The target is a bacterial tetratricopeptide repeat protein.

Target sequence: MDDNINNDIKSLIENIFSHLENGTILTIFSPQEPRDFSGVYSLACDYYDKGLIEQAEKIFRSLCLYDFNNINYLLGLAAVKQVQKQYQKAINLYSLAINLDKNNALIYFYMGQCYFFTGDKETALHYFNESLSLDCNDGKNESAQNYIAILQDDK

Starting minibinder sequence: SEQDELAEAVVRLLREIGEDELAERVEEYYNSPENKEIRRRIAAGEKPYAVDPRIARFLDEVVR

All structures and binding effects here are computed rather than measured, and may be mistaken.

## Step 1: Arg54Lys + Ile55Thr + Leu59Tyr

In the binder's fourth helix, Arg54 forms salt bridges with target Asp46 and Asp49, Ile55 sits among Tyr41, Phe60, Asn72, Leu75 and Gly76, and Leu59 meets Ala79, Tyr94 and Tyr110. The variant is predicted to bind far more weakly than the start and has no reliable placement. Threonine may underfill a largely hydrophobic site, or tyrosine may crowd its neighbors.

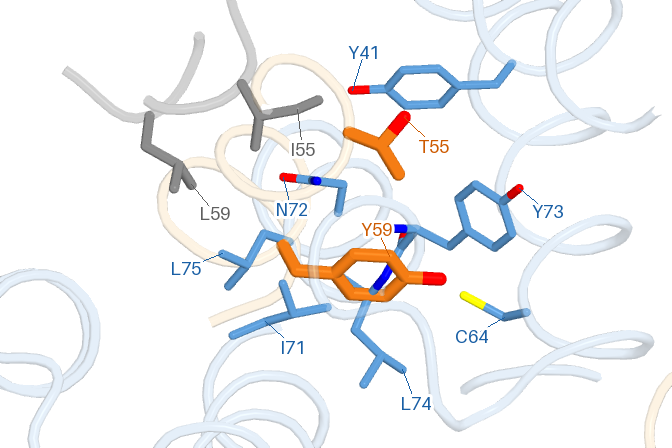
Ile55Thr and Leu59Tyr overlaid on the earlier pose near target Tyr41, Asn72 and Leu75, with old side chains gray, new ones orange and target residues blue. Dashes in these pictures mark polar contacts in a single prediction; some don't hold up in repeat predictions, and the text doesn't count them.

## Step 2: Leu59Asp + Asp60Lys + Val63Ile

Near the binder's C-terminus, Leu59 rests against target Ala79 and Tyr110, Asp60 pairs with Lys140, and Val63 touches Gln113 and Phe117. Predicted binding is much weaker, with no convincing complex. Plausibly, aspartate is costly to bury in leucine's place, while the new lysine repels target Lys140.

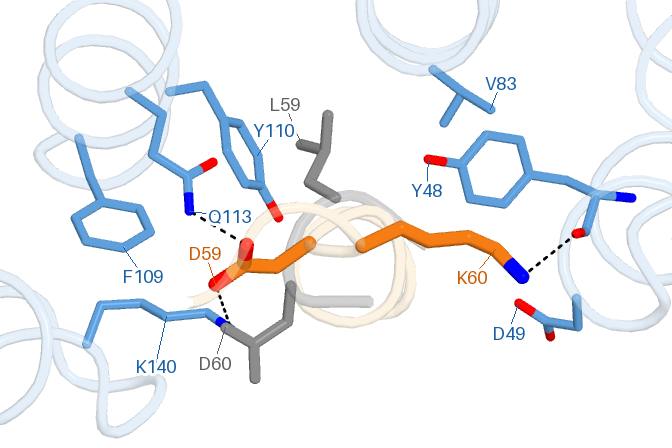
Leu59Asp and Asp60Lys with target Val83, Tyr110 and Lys140.

## Step 3: Arg12Asn + Glu28Tyr + Val63Ile

Binder Arg12, in the first helix, grazes target Ile5; Glu28, in the second, pairs with Arg35; and Val63 meets Gln113 and Phe117. This combination is predicted to bind far more weakly. Its position is uncertain, so the lost charge pair is only one possible cause.

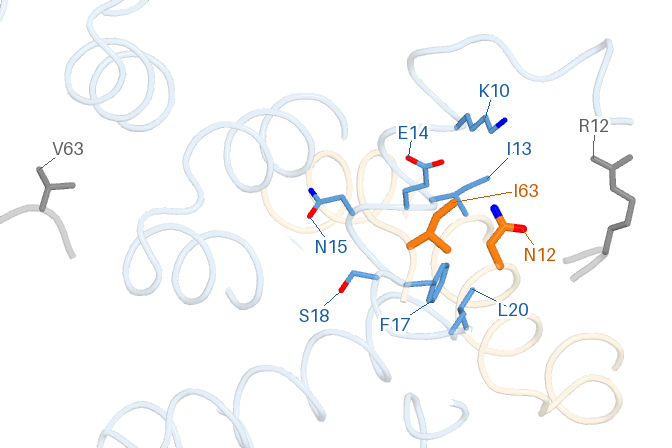
Val63Ile and Arg12Asn on the earlier pose, with target Ile13, Glu14 and Phe17.

## Step 4: Glu28Lys + Val51Ile + Phe58Tyr

The binder's Glu28 bridges to target Arg35, its loop residue Val51 touches Ile71 and Leu75, and Phe58 lies against Cys45, Tyr48 and Asp49. The variant is expected to bind much more weakly and docks in no dependable way. Charge repulsion at target Arg35 or added bulk at the other sites could be responsible.

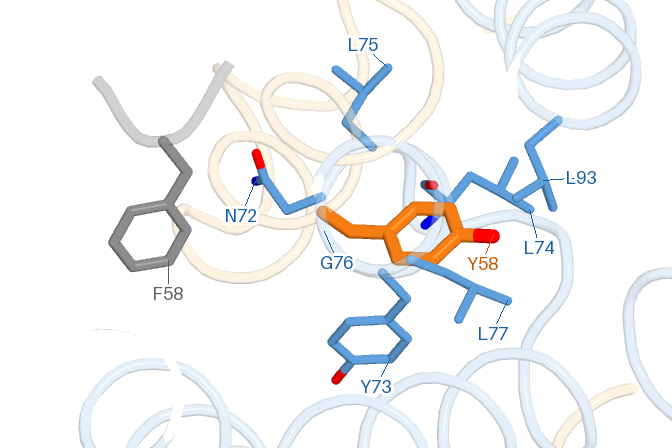
Phe58Tyr on the earlier pose, beside target Asn72, Leu75 and Gly76.

## Step 5: Leu6Ile + Val10Ile + Arg54Lys

In the binder's first helix, Leu6 touches target Ile9 and Phe68, and Val10 touches Phe17 and Leu65. Binder Arg54 lies on Cys45 and pairs with Asp46 and Asp49. The variant is predicted to bind more tightly and becomes the running best, carrying all three changes forward.

Ile6 keeps the same partners, Ile10 meets target Leu65 and Phe68, and Lys54 retains Cys45 without the salt bridges. Binder Leu22 and Val26 lose contact with Leu65. The larger residue at position 10 may fill the hydrophobic surface better, but no change is tested alone.

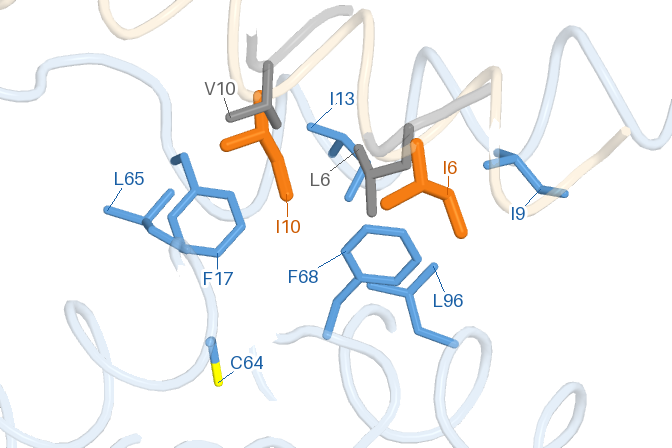
Leu6Ile and Val10Ile with target Ile9, Phe17, Leu65 and Phe68.

## Step 6: Glu28Gln

Binder Glu28 forms a salt bridge with target Arg35, and glutamine keeps its shape without the charge. The design is predicted to bind more weakly than the running best. Gln28 has no lasting partner, suggesting that the charge matters. Elsewhere, binder Gln3 loses target Phe68 and Asn69, while binder Ile38 picks up Asn69.

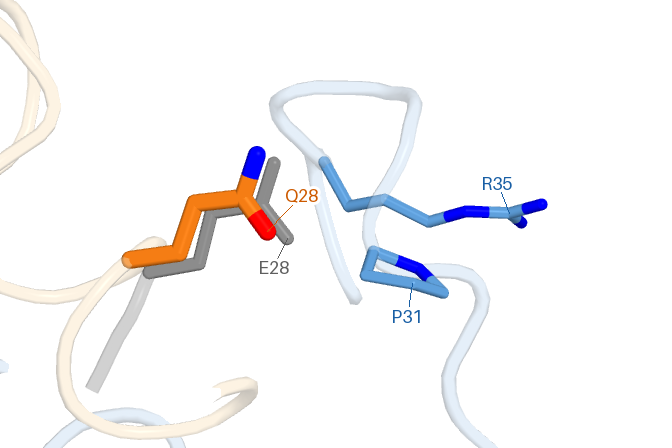
Glu28Gln with target Pro31 and Arg35.

## Step 7: Arg39Pro

Arg39, in the binder's third helix, brushes target Asn69. With proline there, the binder is predicted to bind far more weakly and cannot be placed reliably. So slight a contact hardly explains this; more likely proline, which lacks a backbone amide hydrogen, disrupts the helix.

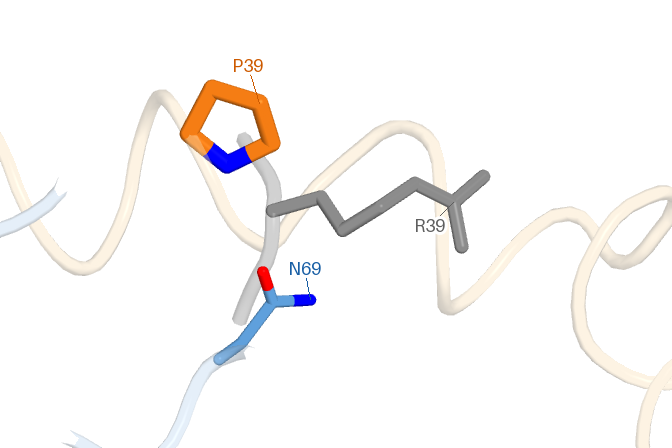
Arg39Pro on the earlier pose, next to target Asn69.

## Step 8: Asn35Gln + Ile55Met + Phe58Ile

Binder Asn35 lightly contacts target Asp67, Ile55 occupies the site around Tyr41, Phe60 and Leu75, and Phe58 covers Cys45, Tyr48 and Asp49. Much weaker binding is predicted.

Gln35 hydrogen-bonds to target Asn69, Met55 keeps isoleucine's partners, and Ile58 holds Cys45 and Tyr48 but loses Asp49. Binder Lys54 gains a hydrogen bond to Ser42. These contacts do not explain so large a drop, though losing the aromatic face or adding a flexible methionine may loosen the fit.

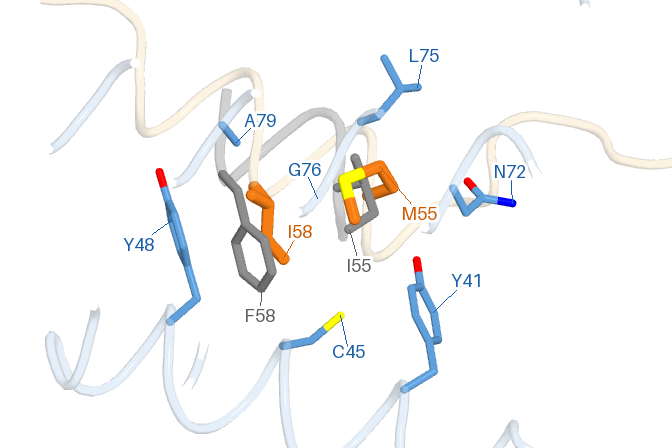
Ile55Met and Phe58Ile with target Tyr41, Cys45, Tyr48 and Leu75.

## Step 9: Tyr49Leu + Ile55Tyr + Val63Trp

The binder's loop residue Tyr49 leans on target Asn69 and Asn70, Ile55 nestles by Tyr41 and Leu75, and Val63 reaches Gln113 and Phe117. The result is predicted to bind far more weakly, with no settled arrangement. Large rings may not fit where compact aliphatic side chains sit, and position 49 may need its own ring.

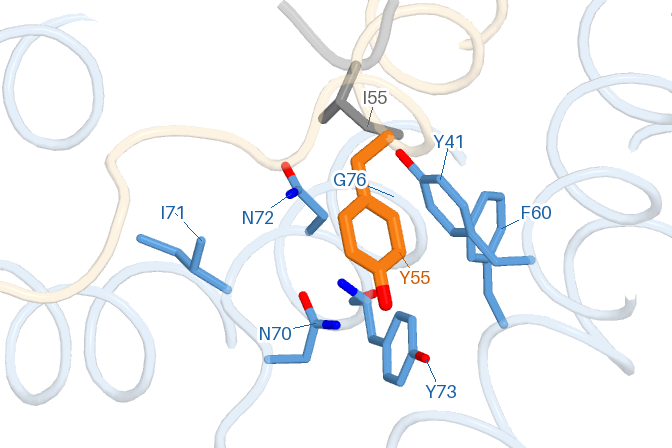
Ile55Tyr on the earlier pose, among target Tyr41, Phe60 and Asn72.

## Step 10: Tyr49Phe

This change removes the hydroxyl from binder Tyr49, which lies against target Asn69 and Asn70. The variant is expected to bind far more weakly, and no trustworthy complex emerges. The hydroxyl probably makes a polar interaction with this target loop, although the running best shows only packing there.

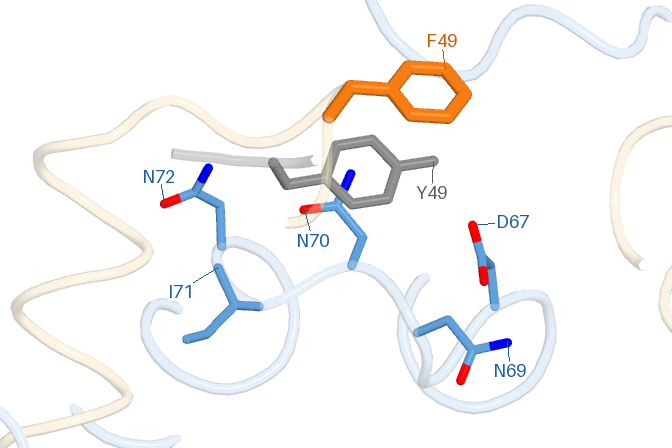
Tyr49Phe on the earlier pose, with target Asp67, Asn69 and Asn70.

## Step 11: Arg25Lys + Tyr30Leu + Ile42Val

In the binder's middle helices, Arg25 touches target Tyr66, Tyr30 touches Phe68, and Ile42 touches Asn69 and Leu100. Predicted binding weakens sharply, leaving the new contacts uncertain. Each replacement is smaller, so together they may leave gaps along the target surface.

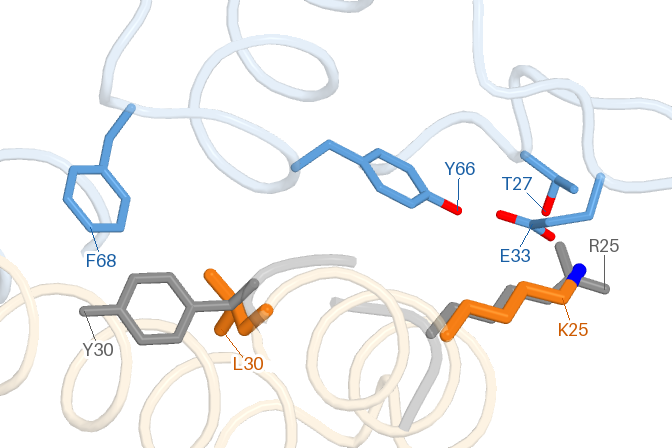
Arg25Lys and Tyr30Leu on the earlier pose, near target Tyr66 and Phe68.

## Step 12: Ile6Leu + Val26Phe + Val51Phe

Binder Ile6 contacts target Ile9 and Phe68, Val26 contacts Tyr66, and Val51 contacts Ile71 and Leu75. This design is predicted to bind much more weakly and lacks a credible docking position. Since the start accommodates Leu6, crowding by one or both phenylalanines seems the likelier cause.

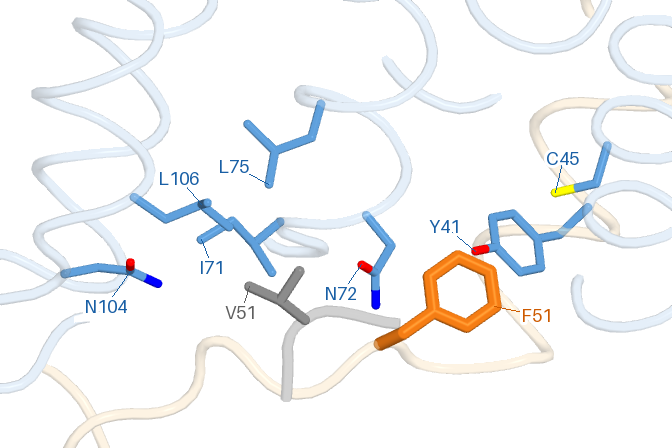
Val51Phe on the earlier pose, beside target Ile71, Leu75 and Leu106.

## Step 13: Leu14Lys + Leu22Arg + Ile55Leu

Binder Leu14 has no persistent target partner, Leu22 meets target Ile25 and Tyr66, and Ile55 sits by Tyr41, Phe60 and Leu75. Together the changes give far weaker predicted binding and an ill-defined complex. Charges replacing leucines may disturb the binder's fold or its interface, and leucine's different branching may fit poorly at position 55.

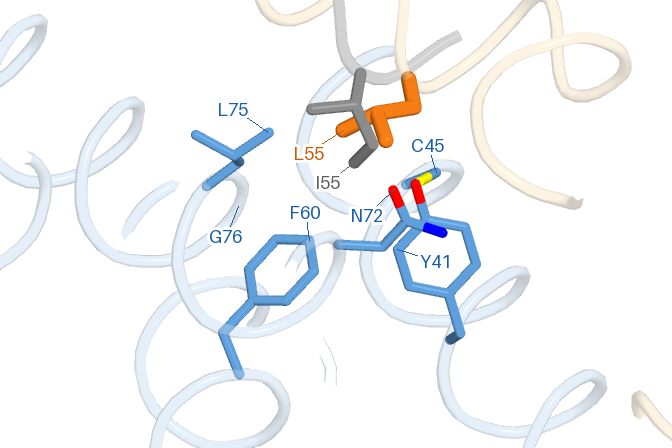
Ile55Leu with target Tyr41, Phe60 and Leu75.

## Step 14: Tyr49Ser + Phe58Ala + Leu59Val

The binder's Tyr49 covers target Asn69 and Asn70, Phe58 covers Cys45, Tyr48 and Asp49, and Leu59 covers Ala79, Tyr94 and Tyr110. The variant is predicted to bind far more weakly. It cannot be positioned with confidence, presumably because shortening these side chains removes too much buried surface.

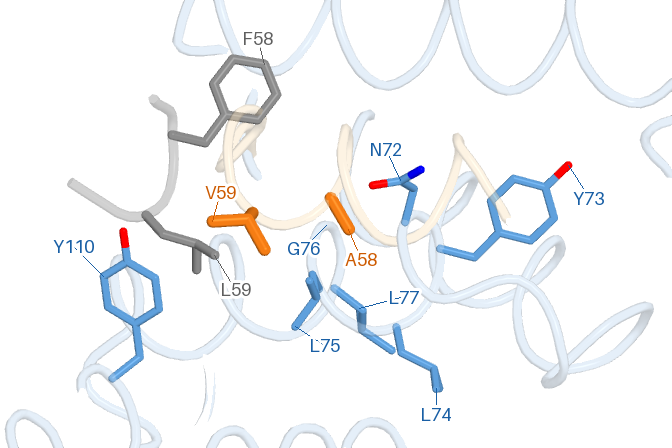
Leu59Val and Phe58Ala on the earlier pose, with target Leu75, Gly76 and Tyr110.

## Step 15: Glu61Arg

Glu61, in the binder's fourth helix, makes no sustained contact with the target. With its charge reversed, the design is predicted to bind far more tightly and becomes the running best.

Arg61 has no stable partner either, so direct contact does not explain the gain. Elsewhere, binder Val26 gains target Leu65, Tyr29 gains Arg35, and Phe58 trades Asp49 for Phe60. Binder Ile55 loses Asn72, and Arg57 loses its salt bridge to Asp49. A likely reason is longer-range electrostatics: this helix lies by target Asp46 and Asp49, which should favor arginine over glutamate.

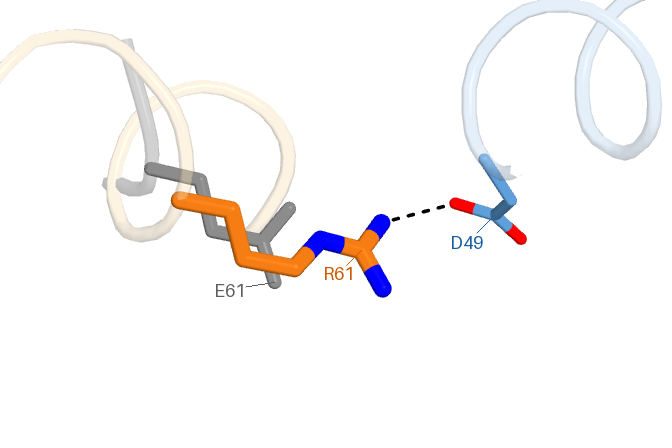
Glu61Arg with target Asp49.

## Step 16: Ala7Ile

Ala7, in the binder's first helix, sits against target Phe68. Compared with the running best, the variant is predicted to bind much more weakly and has no reliable orientation. There is probably room for a methyl group here, but not for a branched side chain.

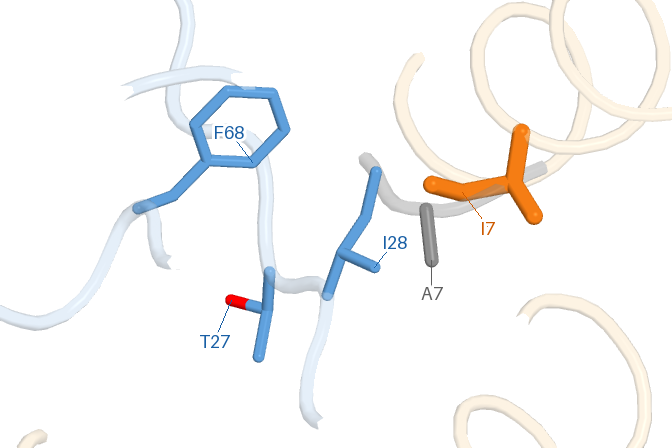
Ala7Ile with target Thr27, Ile28 and Phe68.

## The overall best and what the predictions favor

The best design carries Leu6Ile + Val10Ile + Arg54Lys + Glu61Arg and is predicted to bind far more tightly than the start.

Final sequence: SEQDEIAEAIVRLLREIGEDELAERVEEYYNSPENKEIRRRIAAGEKPYAVDPKIARFLDRVVR

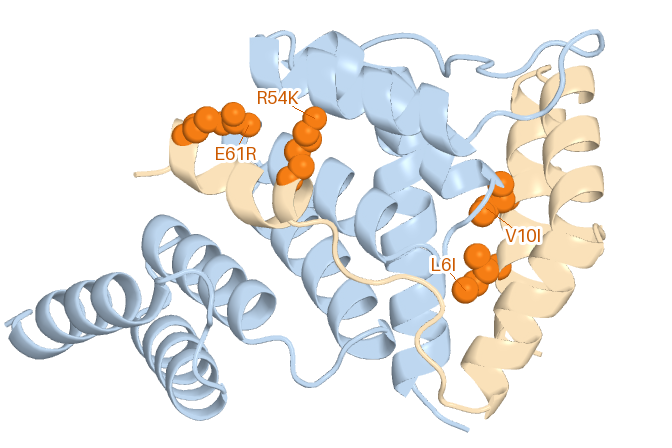
The final complex, with the target pale blue, the binder pale orange and side chains that differ from the start as orange spheres.

The predictions favor closely fitted hydrophobic side chains on either side of a polar loop. On one side, binder Ile6, Ala7, Ile10 and Tyr30 gather around target Phe68, while Leu22, Val26 and Tyr29 cover Tyr66. On the other, binder Val51 and Ile55 meet target Leu75, aromatic Phe58 lies against Tyr48 and Phe60, and Leu59 reaches Ala79 and Tyr110. Position 7 appears to need a small residue; the other size preferences rest on combined changes or contacts alone.

Between these patches, tyrosine is favored at binder position 49, which hydrogen-bonds to target Asp67 in the final model. Charges do best when they complement the target: an acid at 28 near Arg35, although that salt bridge is absent from the final model, Asp60 opposite Lys140, and basic residues at 54 and 61 toward Asp49. The predictions argue against proline in the third helix, removing the Tyr49 hydroxyl, and combinations that charge, trim or greatly enlarge the hydrophobic anchors.